Substitutions in a minibinder against a Eubacteriales DNA-binding protein

The target is a DNA-binding protein from Eubacteriales, or possibly one domain of it: MLSPLEIPLPVVQKLDELSELIKRHPQYIPVPELSRFLGVNPDGLRASMEHGQCPFGFPWQKSPNGYRSFKVPTVPFYLWYTQGGPFKWQAGKEKEDQL

We start from this 94-residue minibinder: SEELEVAYVISSFLDELGEEYNKFADELKAQGFSEKDASFARKLFNKSLKEIKRELKELGLSAKKLEKYIEKNREKIKEELFGSIYKEVVKFAQ

Structure prediction before any mutation:
């Protein structure tokens, strides 16, 4: 018998895709692969990190005159994606209303 | 979409060129080029990356065909890119 908290197939498939991405990249997720997972243009993702608008990734340079790259640490991304990243501002809104 | 698939292919290749640039920059330092010379090289590299990105997009290829194009031309692109930057850095250092 089905439980009352059944997870829809598209969500299960997306979580499986997430698990495979994490297994392939235990430390940092390459921007092209992360962009594919999120369904966004890599340029937009890089721009968000460049301008401090991305909560899970940051610009990086190995040296002062090296290539400017972008790092997405796997664990912070996983936590953001799975533990209320889209909802965190909603919870903060509710606290403000209680004041 | 096919547009995003092309973007992922291009993004991956540009990152590969960036990693190669880091090796190139280390070689400039080892040859005794100054920090000012290295800064000039970085500016040229960034400009060239934007041009390569535009050129790859303008080919109008599917993602699969673009992957094959890059595989076939990878070494030629790197040789032309870094050869050109080196020549300009030598001129600049004069």
């Amino acid at each position: 018998m089905l439980s009352p908290l059944e997870i829809p197939l598209p969500v299960v498939q997306k979580l499986d895709e997430l698990s495979e991405l994490i297994k392939r990249h235990p430390q940092y997720i390459p921007v092209p692969e992360l962009s594919r997972f999120l369904g966004v243009n890599p340029d937009g993702l890089r721009a968000s990190m460049e301008h401090g608008q991305c909560p899970f990734g940051f610009p990086w340079q190995k040296s002062p005159n090296g290539y400017r790259s972008f790092k997405v640490p796997t664990v912070p991304f996983y936590l953001w994606y799975t533990q209320g990243g889209p909802f965190k501002w909603q919870a903060g809104k509710e606290k403000e209303d209680q004041l | 979409s096919e547009e995003l698939e092309v973007a992922y292919v291009i993004s991956s290749f540009l990152d590969e060129l960036g990693e190669e640039y880091n090796k190139f920059a280390d070689e400039l330092k080892a040859q005794g080029f100054s920090e000012k010379d290295a800064s000039f090289a970085r500016k040229l590299f960034n400009k060239s990356l934007k041009e390569i990105k535009r050129e790859l997009k303008e080919l109008g290829l599917s993602a699969k065909k673009l992957e094959k194009y890059i595989e076939k031309n990878r070494e030629k692109i790197k040789e032309e890119l870094f050869g050109s930057i080196y020549k300009e850095v030598v001129k600049f250092a004069q």

The site has a helical part, where the target presents Pro32 and Pro42 among the charged Arg36, Asp43 and Arg46, and a loop carrying Asn65, Gly66 and Tyr67. The binder's first helix runs across both parts, and its second helix reaches the loop and Asp43. Every structure we discuss is a model, and every change in binding is predicted rather than measured. Each step starts from the best design so far, the parent sequence.

We begin with leucine 4 to phenylalanine, and the design ranks far worse. Leu4, early in the first helix, rests against the target's Asn41. With phenylalanine the binder cannot be placed reliably, so we have no new contacts to interpret. The rigid ring may be too bulky here, and leucine stays.

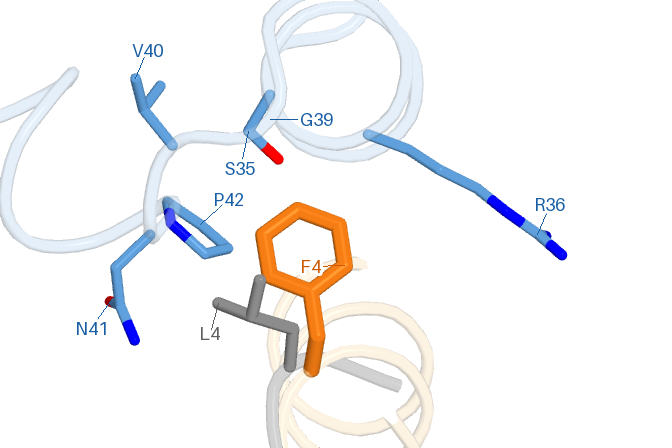
Leucine 4 to phenylalanine, with the old side chain in gray, the new one in orange, and target residues including Gly39 and Asn41 in blue. Throughout, dashed lines are the polar contacts of just the one model drawn; the text follows the consensus of the predictions, so the two can differ.

Next comes leucine 14 to glutamine, which is computed to be favorable. Leu14, in the first helix, only grazes the target's Tyr67, whereas glutamine forms a hydrogen bond to it. The likely benefit is that an amide can engage a polar group that a hydrocarbon cannot. Gln14 enters the parent sequence.

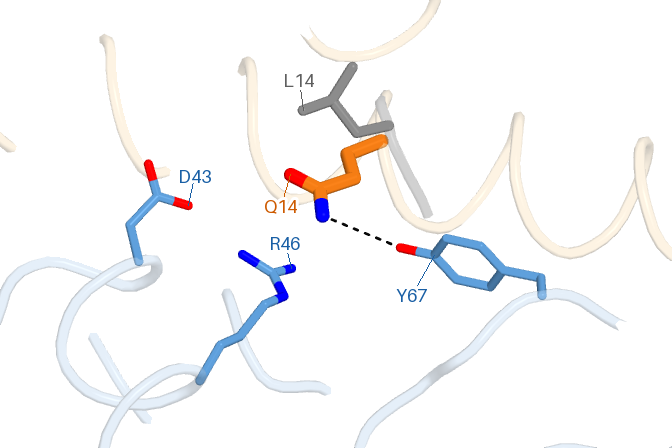
Leucine 14 to glutamine, beside the target's Asp43, Arg46 and Tyr67.

Now we combine tyrosine 8 to phenylalanine with phenylalanine 45 to tryptophan, and the modelled interface deteriorates sharply. Position 8, in the first helix, still lies against the target's Ser35, Arg36 and Pro42, and position 45, in the second, still meets Tyr67. These contacts do not explain the loss, and we cannot assign it to either substitution. Both are dropped.

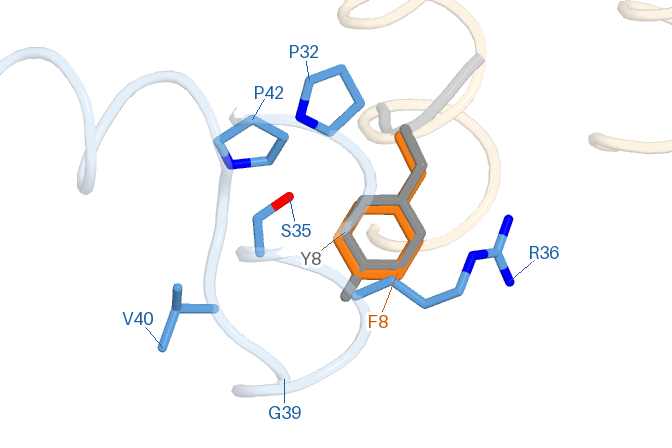
Tyrosine 8 to phenylalanine, with the target's Ser35, Arg36 and Pro42.

Changing arginine 54 to lysine leaves the ranking about where it was. Neither side chain makes a lasting contact with the target from this spot on the second helix, and both are positive, so a neutral result is understandable. The parent sequence keeps arginine.

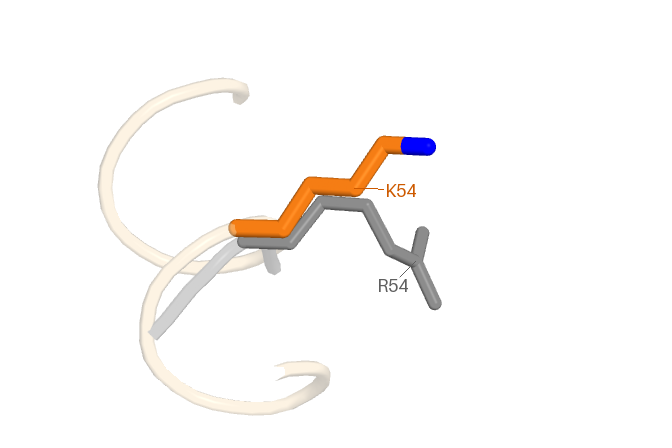
Arginine 54 to lysine, with no target residue near enough to be drawn.

With tyrosine 21 to leucine, the predicted effect is roughly neutral. Tyr21, in the first helix, hydrogen bonds to the backbone of the target's Asn65 and leans on Gly66 and Tyr67. Leucine retains only the Tyr67 contact, which suggests that the rest adds little on balance. An exposed hydrogen bond often just replaces one to water. We keep tyrosine.

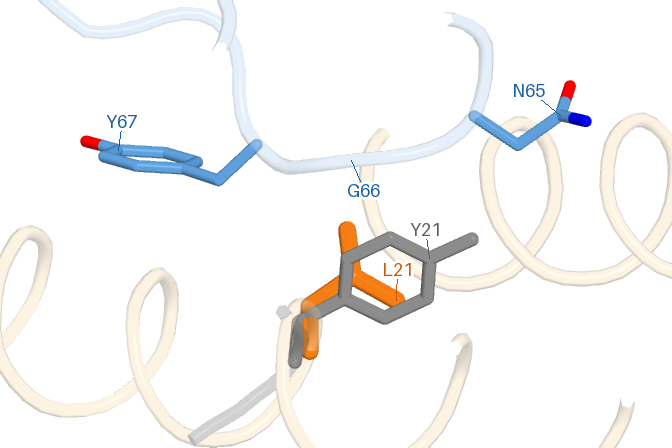
Tyrosine 21 to leucine, next to the target's Asn65, Gly66 and Tyr67.

The next step, tyrosine 8 to valine, outperforms the parent sequence in silico. Tyrosine lies against the target's Ser35, Arg36 and Pro42, while valine sits against Pro32 and Arg36. One turn away, the binder's Leu4 moves its contact from the target's Asn41 to Gly39. Perhaps a compact nonpolar side chain, well suited to a proline ring, lets this end of the helix settle more comfortably. Val8 is carried forward.

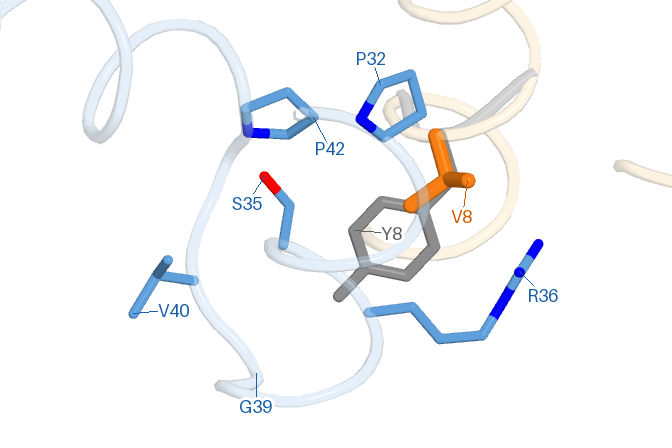
Tyrosine 8 to valine, among the target's Pro32, Ser35, Arg36 and Pro42.

We turn to asparagine 22 to valine, which is computed to be strongly unfavorable. From the first helix, Asn22 hydrogen bonds to the backbone of the target's Tyr67. Valine's side chain cannot do that and hardly reaches the residue. The binder's Gln14 and Asp15 also lose their hydrogen bonds to Tyr67, and its Tyr21 loses the one to the Asn65 backbone. Asn22 seems to help align the binder with the whole loop, and it stays.

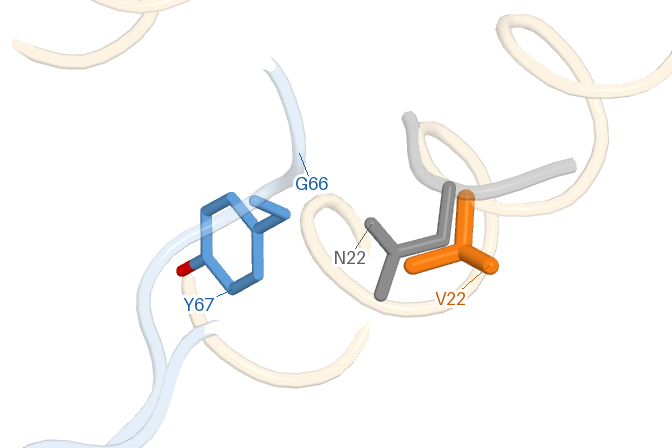
Asparagine 22 to valine, beside the target's Gly66 and Tyr67.

After serine 11 to threonine, the design ranks far worse. Ser11, in the first helix, nestles against the target's Pro32 and Pro42 and hydrogen bonds to Arg46 through both side chain and backbone. The threonine variant yields no trustworthy placement on the target. Since threonine keeps the hydroxyl, we may suspect that its methyl branch fits poorly so near the prolines. Serine is retained.

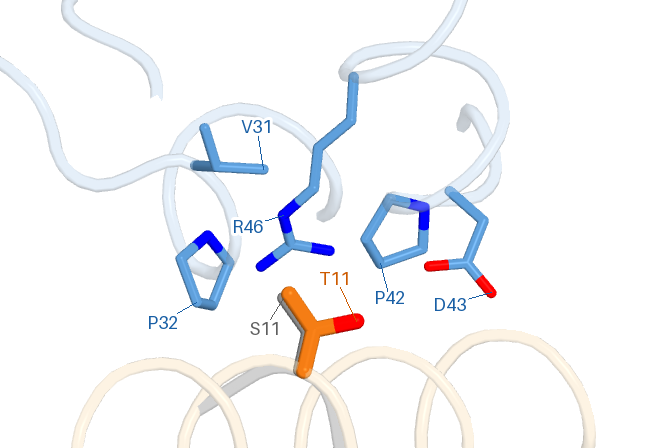
Serine 11 to threonine, laid onto the earlier design's pose, with the target's Pro32, Pro42 and Arg46.

Alanine 7 to threonine and lysine 53 to isoleucine come together, and the pair underperforms badly in silico. Position 7, in the first helix, touches the target's Pro42 either way. In the second helix, isoleucine gives up lysine's salt bridge to the target's Asp43 and finds no stable partner. The binder's Arg42 also loses its hydrogen bond to Gln61. The missing salt bridge is a plausible cause, but crowding at position 7 could contribute. Neither substitution is kept.

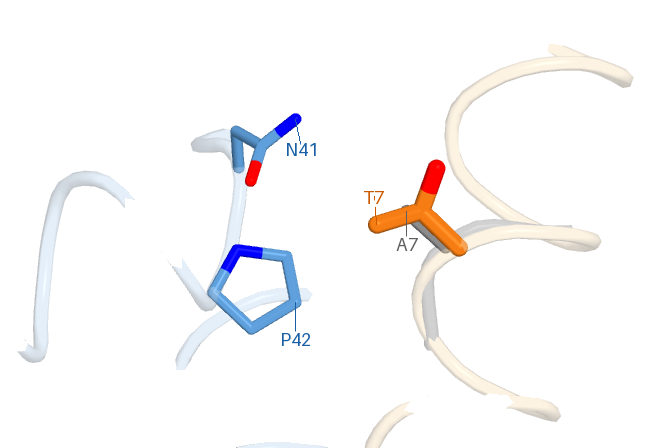
Alanine 7 to threonine, near the target's Asn41 and Pro42.

For glutamine 14 to lysine, the predicted effect is large and negative. The hydrogen bond to the target's Tyr67 gives way to a salt bridge with Asp43, which also brings lysine's positive charge close to the target's Arg46. Repulsion and the lost bond probably outweigh the new pairing, a reminder to look at a partner's neighbors before adding a charge. Gln14 remains.

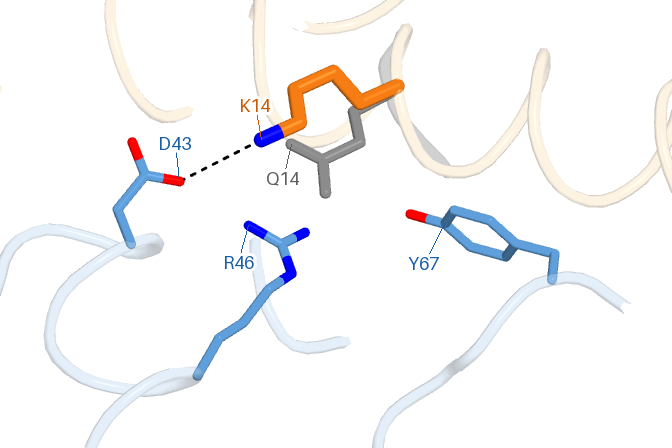
Glutamine 14 to lysine, with the target's Asp43, Arg46 and Tyr67.

Leucine 4 to phenylalanine returns, now alongside Gln14 and Val8, and ranks far worse than the parent sequence. This time we can read the contacts. Leucine touches the target's Gly39, while the ring spreads over Arg36, Gly39, Val40 and Asn41. Broader contact does not by itself explain a loss, but the result in both backgrounds suggests that the ring disturbs how the helix sits. Leucine stays.

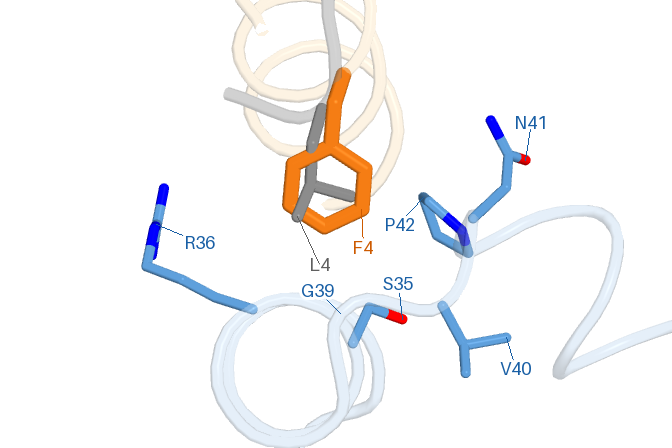
Leucine 4 to phenylalanine, beside the target's Arg36, Gly39, Val40 and Asn41.

When we change arginine 42 to alanine, the design ranks about the same. From the second helix, arginine hydrogen bonds to the target's Gln61 and the Gly66 backbone, and lies along Asn65. Alanine keeps only the Asn65 contact. Those bonds may barely repay the cost of immobilizing a long, charged side chain. The parent sequence is unchanged.

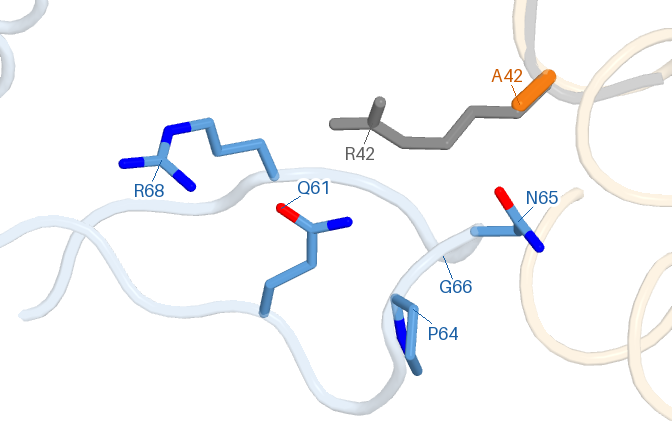
Arginine 42 to alanine, with the target's Gln61, Asn65 and Gly66.

Pairing glutamate 5 to valine with leucine 49 to tryptophan is computed to be unfavorable. In the first helix, valine still touches the target's Arg36 but cannot form glutamate's salt bridge with it. In the second, Leu49 only brushes the target's Tyr67, and tryptophan makes no persistent contact. The bond from the binder's Arg42 to Gln61 goes too. Losing the charge pair may matter, though this step cannot separate the substitutions, and we discard both.

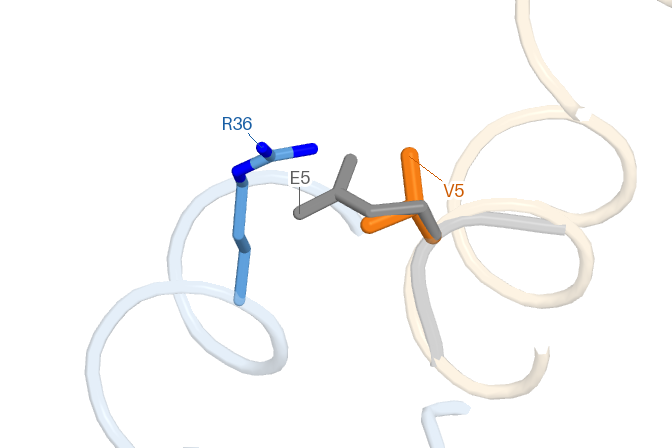
Glutamate 5 to valine, next to the target's Arg36.

Now we take asparagine 22 to aspartate together with arginine 42 to glutamine, and the modelled interface improves. Aspartate preserves the hydrogen bond to the backbone of the target's Tyr67. Glutamine keeps the Asn65 contact and the bond to the Gly66 backbone, while letting go of Gln61. Neither gains a partner, so the contacts leave the improvement unexplained. A more negative binder might suit a target loop that carries Lys62, but the credit belongs to the pair. Both join the parent sequence.

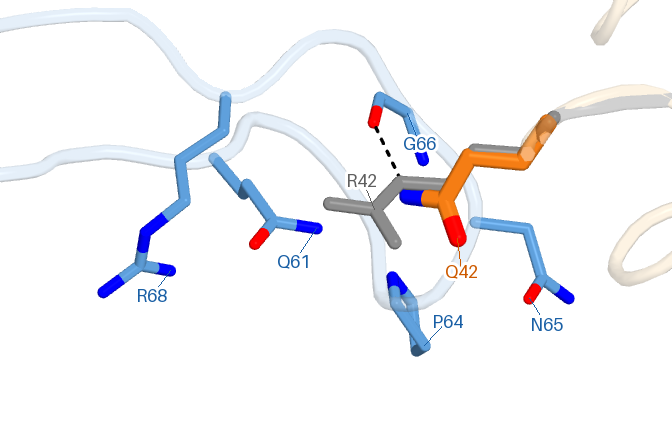
Arginine 42 to glutamine, beside the target's Gln61, Asn65 and Gly66.

Serine 11 to methionine underperforms in silico. The longer side chain reaches the target's Val31, Pro32, Pro42, Asp43 and Arg46, but the hydrogen bonds to Arg46 disappear. The binder's Lys53 is no longer close to that arginine's like charge, yet any relief is evidently insufficient. Taken with threonine, this suggests that position 11 needs both small size and hydrogen bonding. We keep serine.

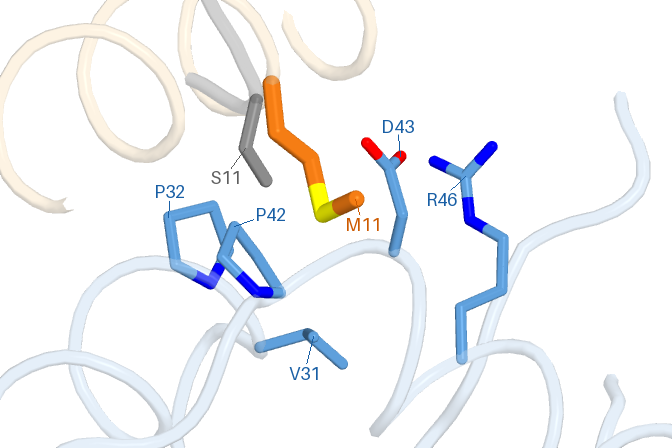
Serine 11 to methionine, among the target's Val31, Pro32, Pro42, Asp43 and Arg46.

With lysine 53 to tyrosine, the modelled interface deteriorates. Tyrosine removes a positive charge from beside the target's Arg46, but trades the salt bridge with Asp43 for a glancing contact. The binder also loses the backbone hydrogen bond from its Ser11 to Arg46 and the bond from its Gln14 to Tyr67. The salt bridge appears to be worth the nearby repulsion, and Lys53 stays.

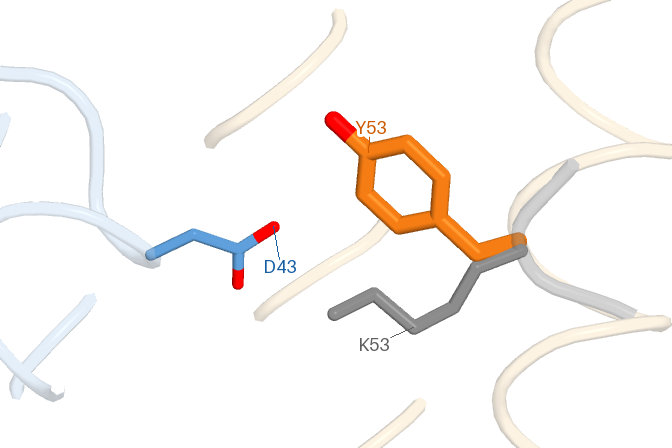
Lysine 53 to tyrosine, near the target's Asp43.

Alanine 38 to threonine is computed to make little difference. Alanine, in the second helix, rests on the target's Asn65, and threonine makes a hydrogen bond to it instead. The new bond may only offset the cost of taking both polar groups away from water. The parent sequence keeps alanine.

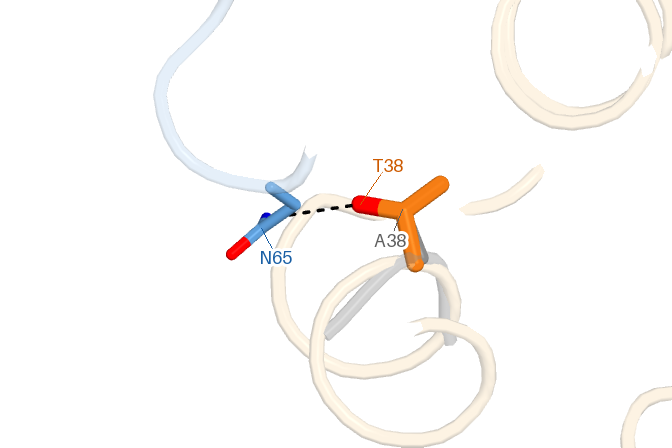
Alanine 38 to threonine, beside the target's Asn65.

Substituting aspartate 22 to tryptophan has a strongly negative predicted effect. A hydrogen bond to the backbone of the target's Tyr67 survives, and the ring adds contact with Lys62 and Tyr67. Elsewhere, the binder's Asp15 loses its bond to Tyr67, and its Lys53 no longer sits near Arg46. Valine at position 22 also cost the Asp15 bond, so a short polar residue seems to support the surrounding arrangement best. Asp22 is retained.

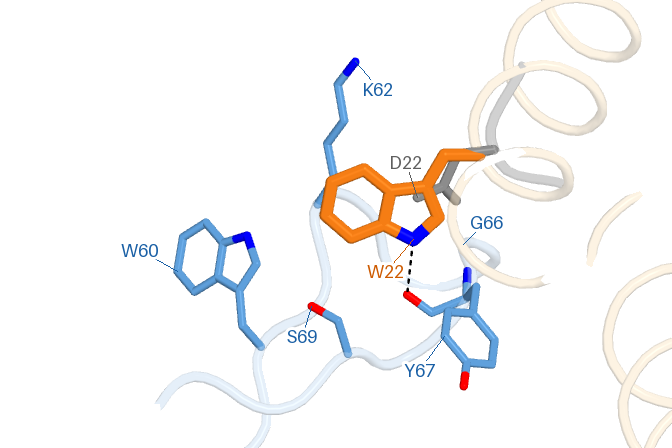
Aspartate 22 to tryptophan, with the target's Lys62, Gly66 and Tyr67.

Then comes glutamine 42 to glutamate, which ranks worse. The contact with the target's Asn65 remains and the binder's Asp22 now presses against Tyr67, but the hydrogen bond to the Gly66 backbone is lost. Alanine lacked that bond at no clear cost in an earlier parent sequence, so the likelier problem is a negative charge close to the loop's backbone oxygens. Glutamine stays.

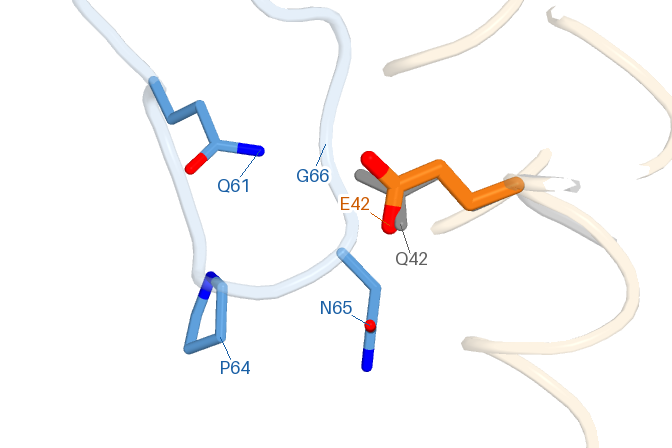
Glutamine 42 to glutamate, next to the target's Gln61, Pro64, Asn65 and Gly66.

The best design overall is this one: SEELEVAVVISSFQDELGEEYDKFADELKAQGFSEKDASFAQKLFNKSLKEIKRELKELGLSAKKLEKYIEKNREKIKEELFGSIYKEVVKFAQ

It carries tyrosine 8 to valine, leucine 14 to glutamine, asparagine 22 to aspartate and arginine 42 to glutamine. It ranks far better than the starting design, and its interface is predicted with confidence. The model also shows a salt bridge from the binder's unchanged Asp26 to the target's Lys62, which was absent at the start.

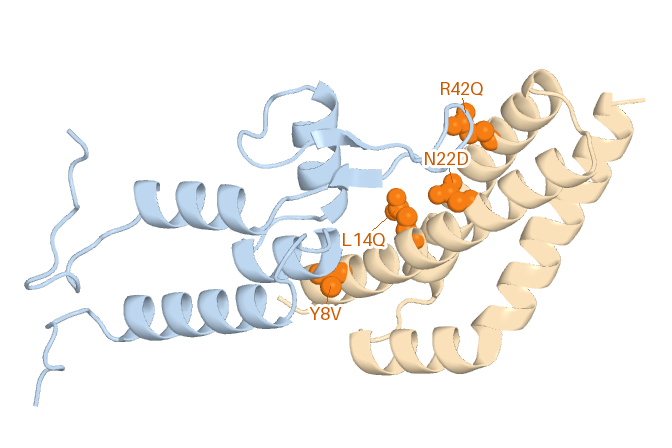
The whole final complex, with the target in pale blue, the binder in pale orange, and the side chains that differ from the start as orange spheres.

So what does this target want from a binder? On its helical part, the predictions favor modest side chains: serine at binder position 11, against the prolines and bonded to Arg46, valine at 8, and leucine over phenylalanine at 4. They favor keeping the binder's Lys53 opposite Asp43. Glu5 opposite the target's Arg36 and Ala7 against its Pro42 also look worth keeping, though each was changed only as part of a pair.

At the loop, the predictions favor polar side chains that hydrogen bond to the target's Tyr67, namely glutamine at binder position 14 and aspartate or asparagine at 22, with the Asp15 bond left intact. Aspartate at 22 with glutamine at 42 is the best combination seen, while positions 21, 38 and 42 each tolerate some change. The predictions argue against threonine or methionine at 11, lysine at 14, nonpolar or bulky residues at 22, and glutamate at 42. Across this site, they favor a compact fit and well-placed polar groups over side chains that simply touch more of the target.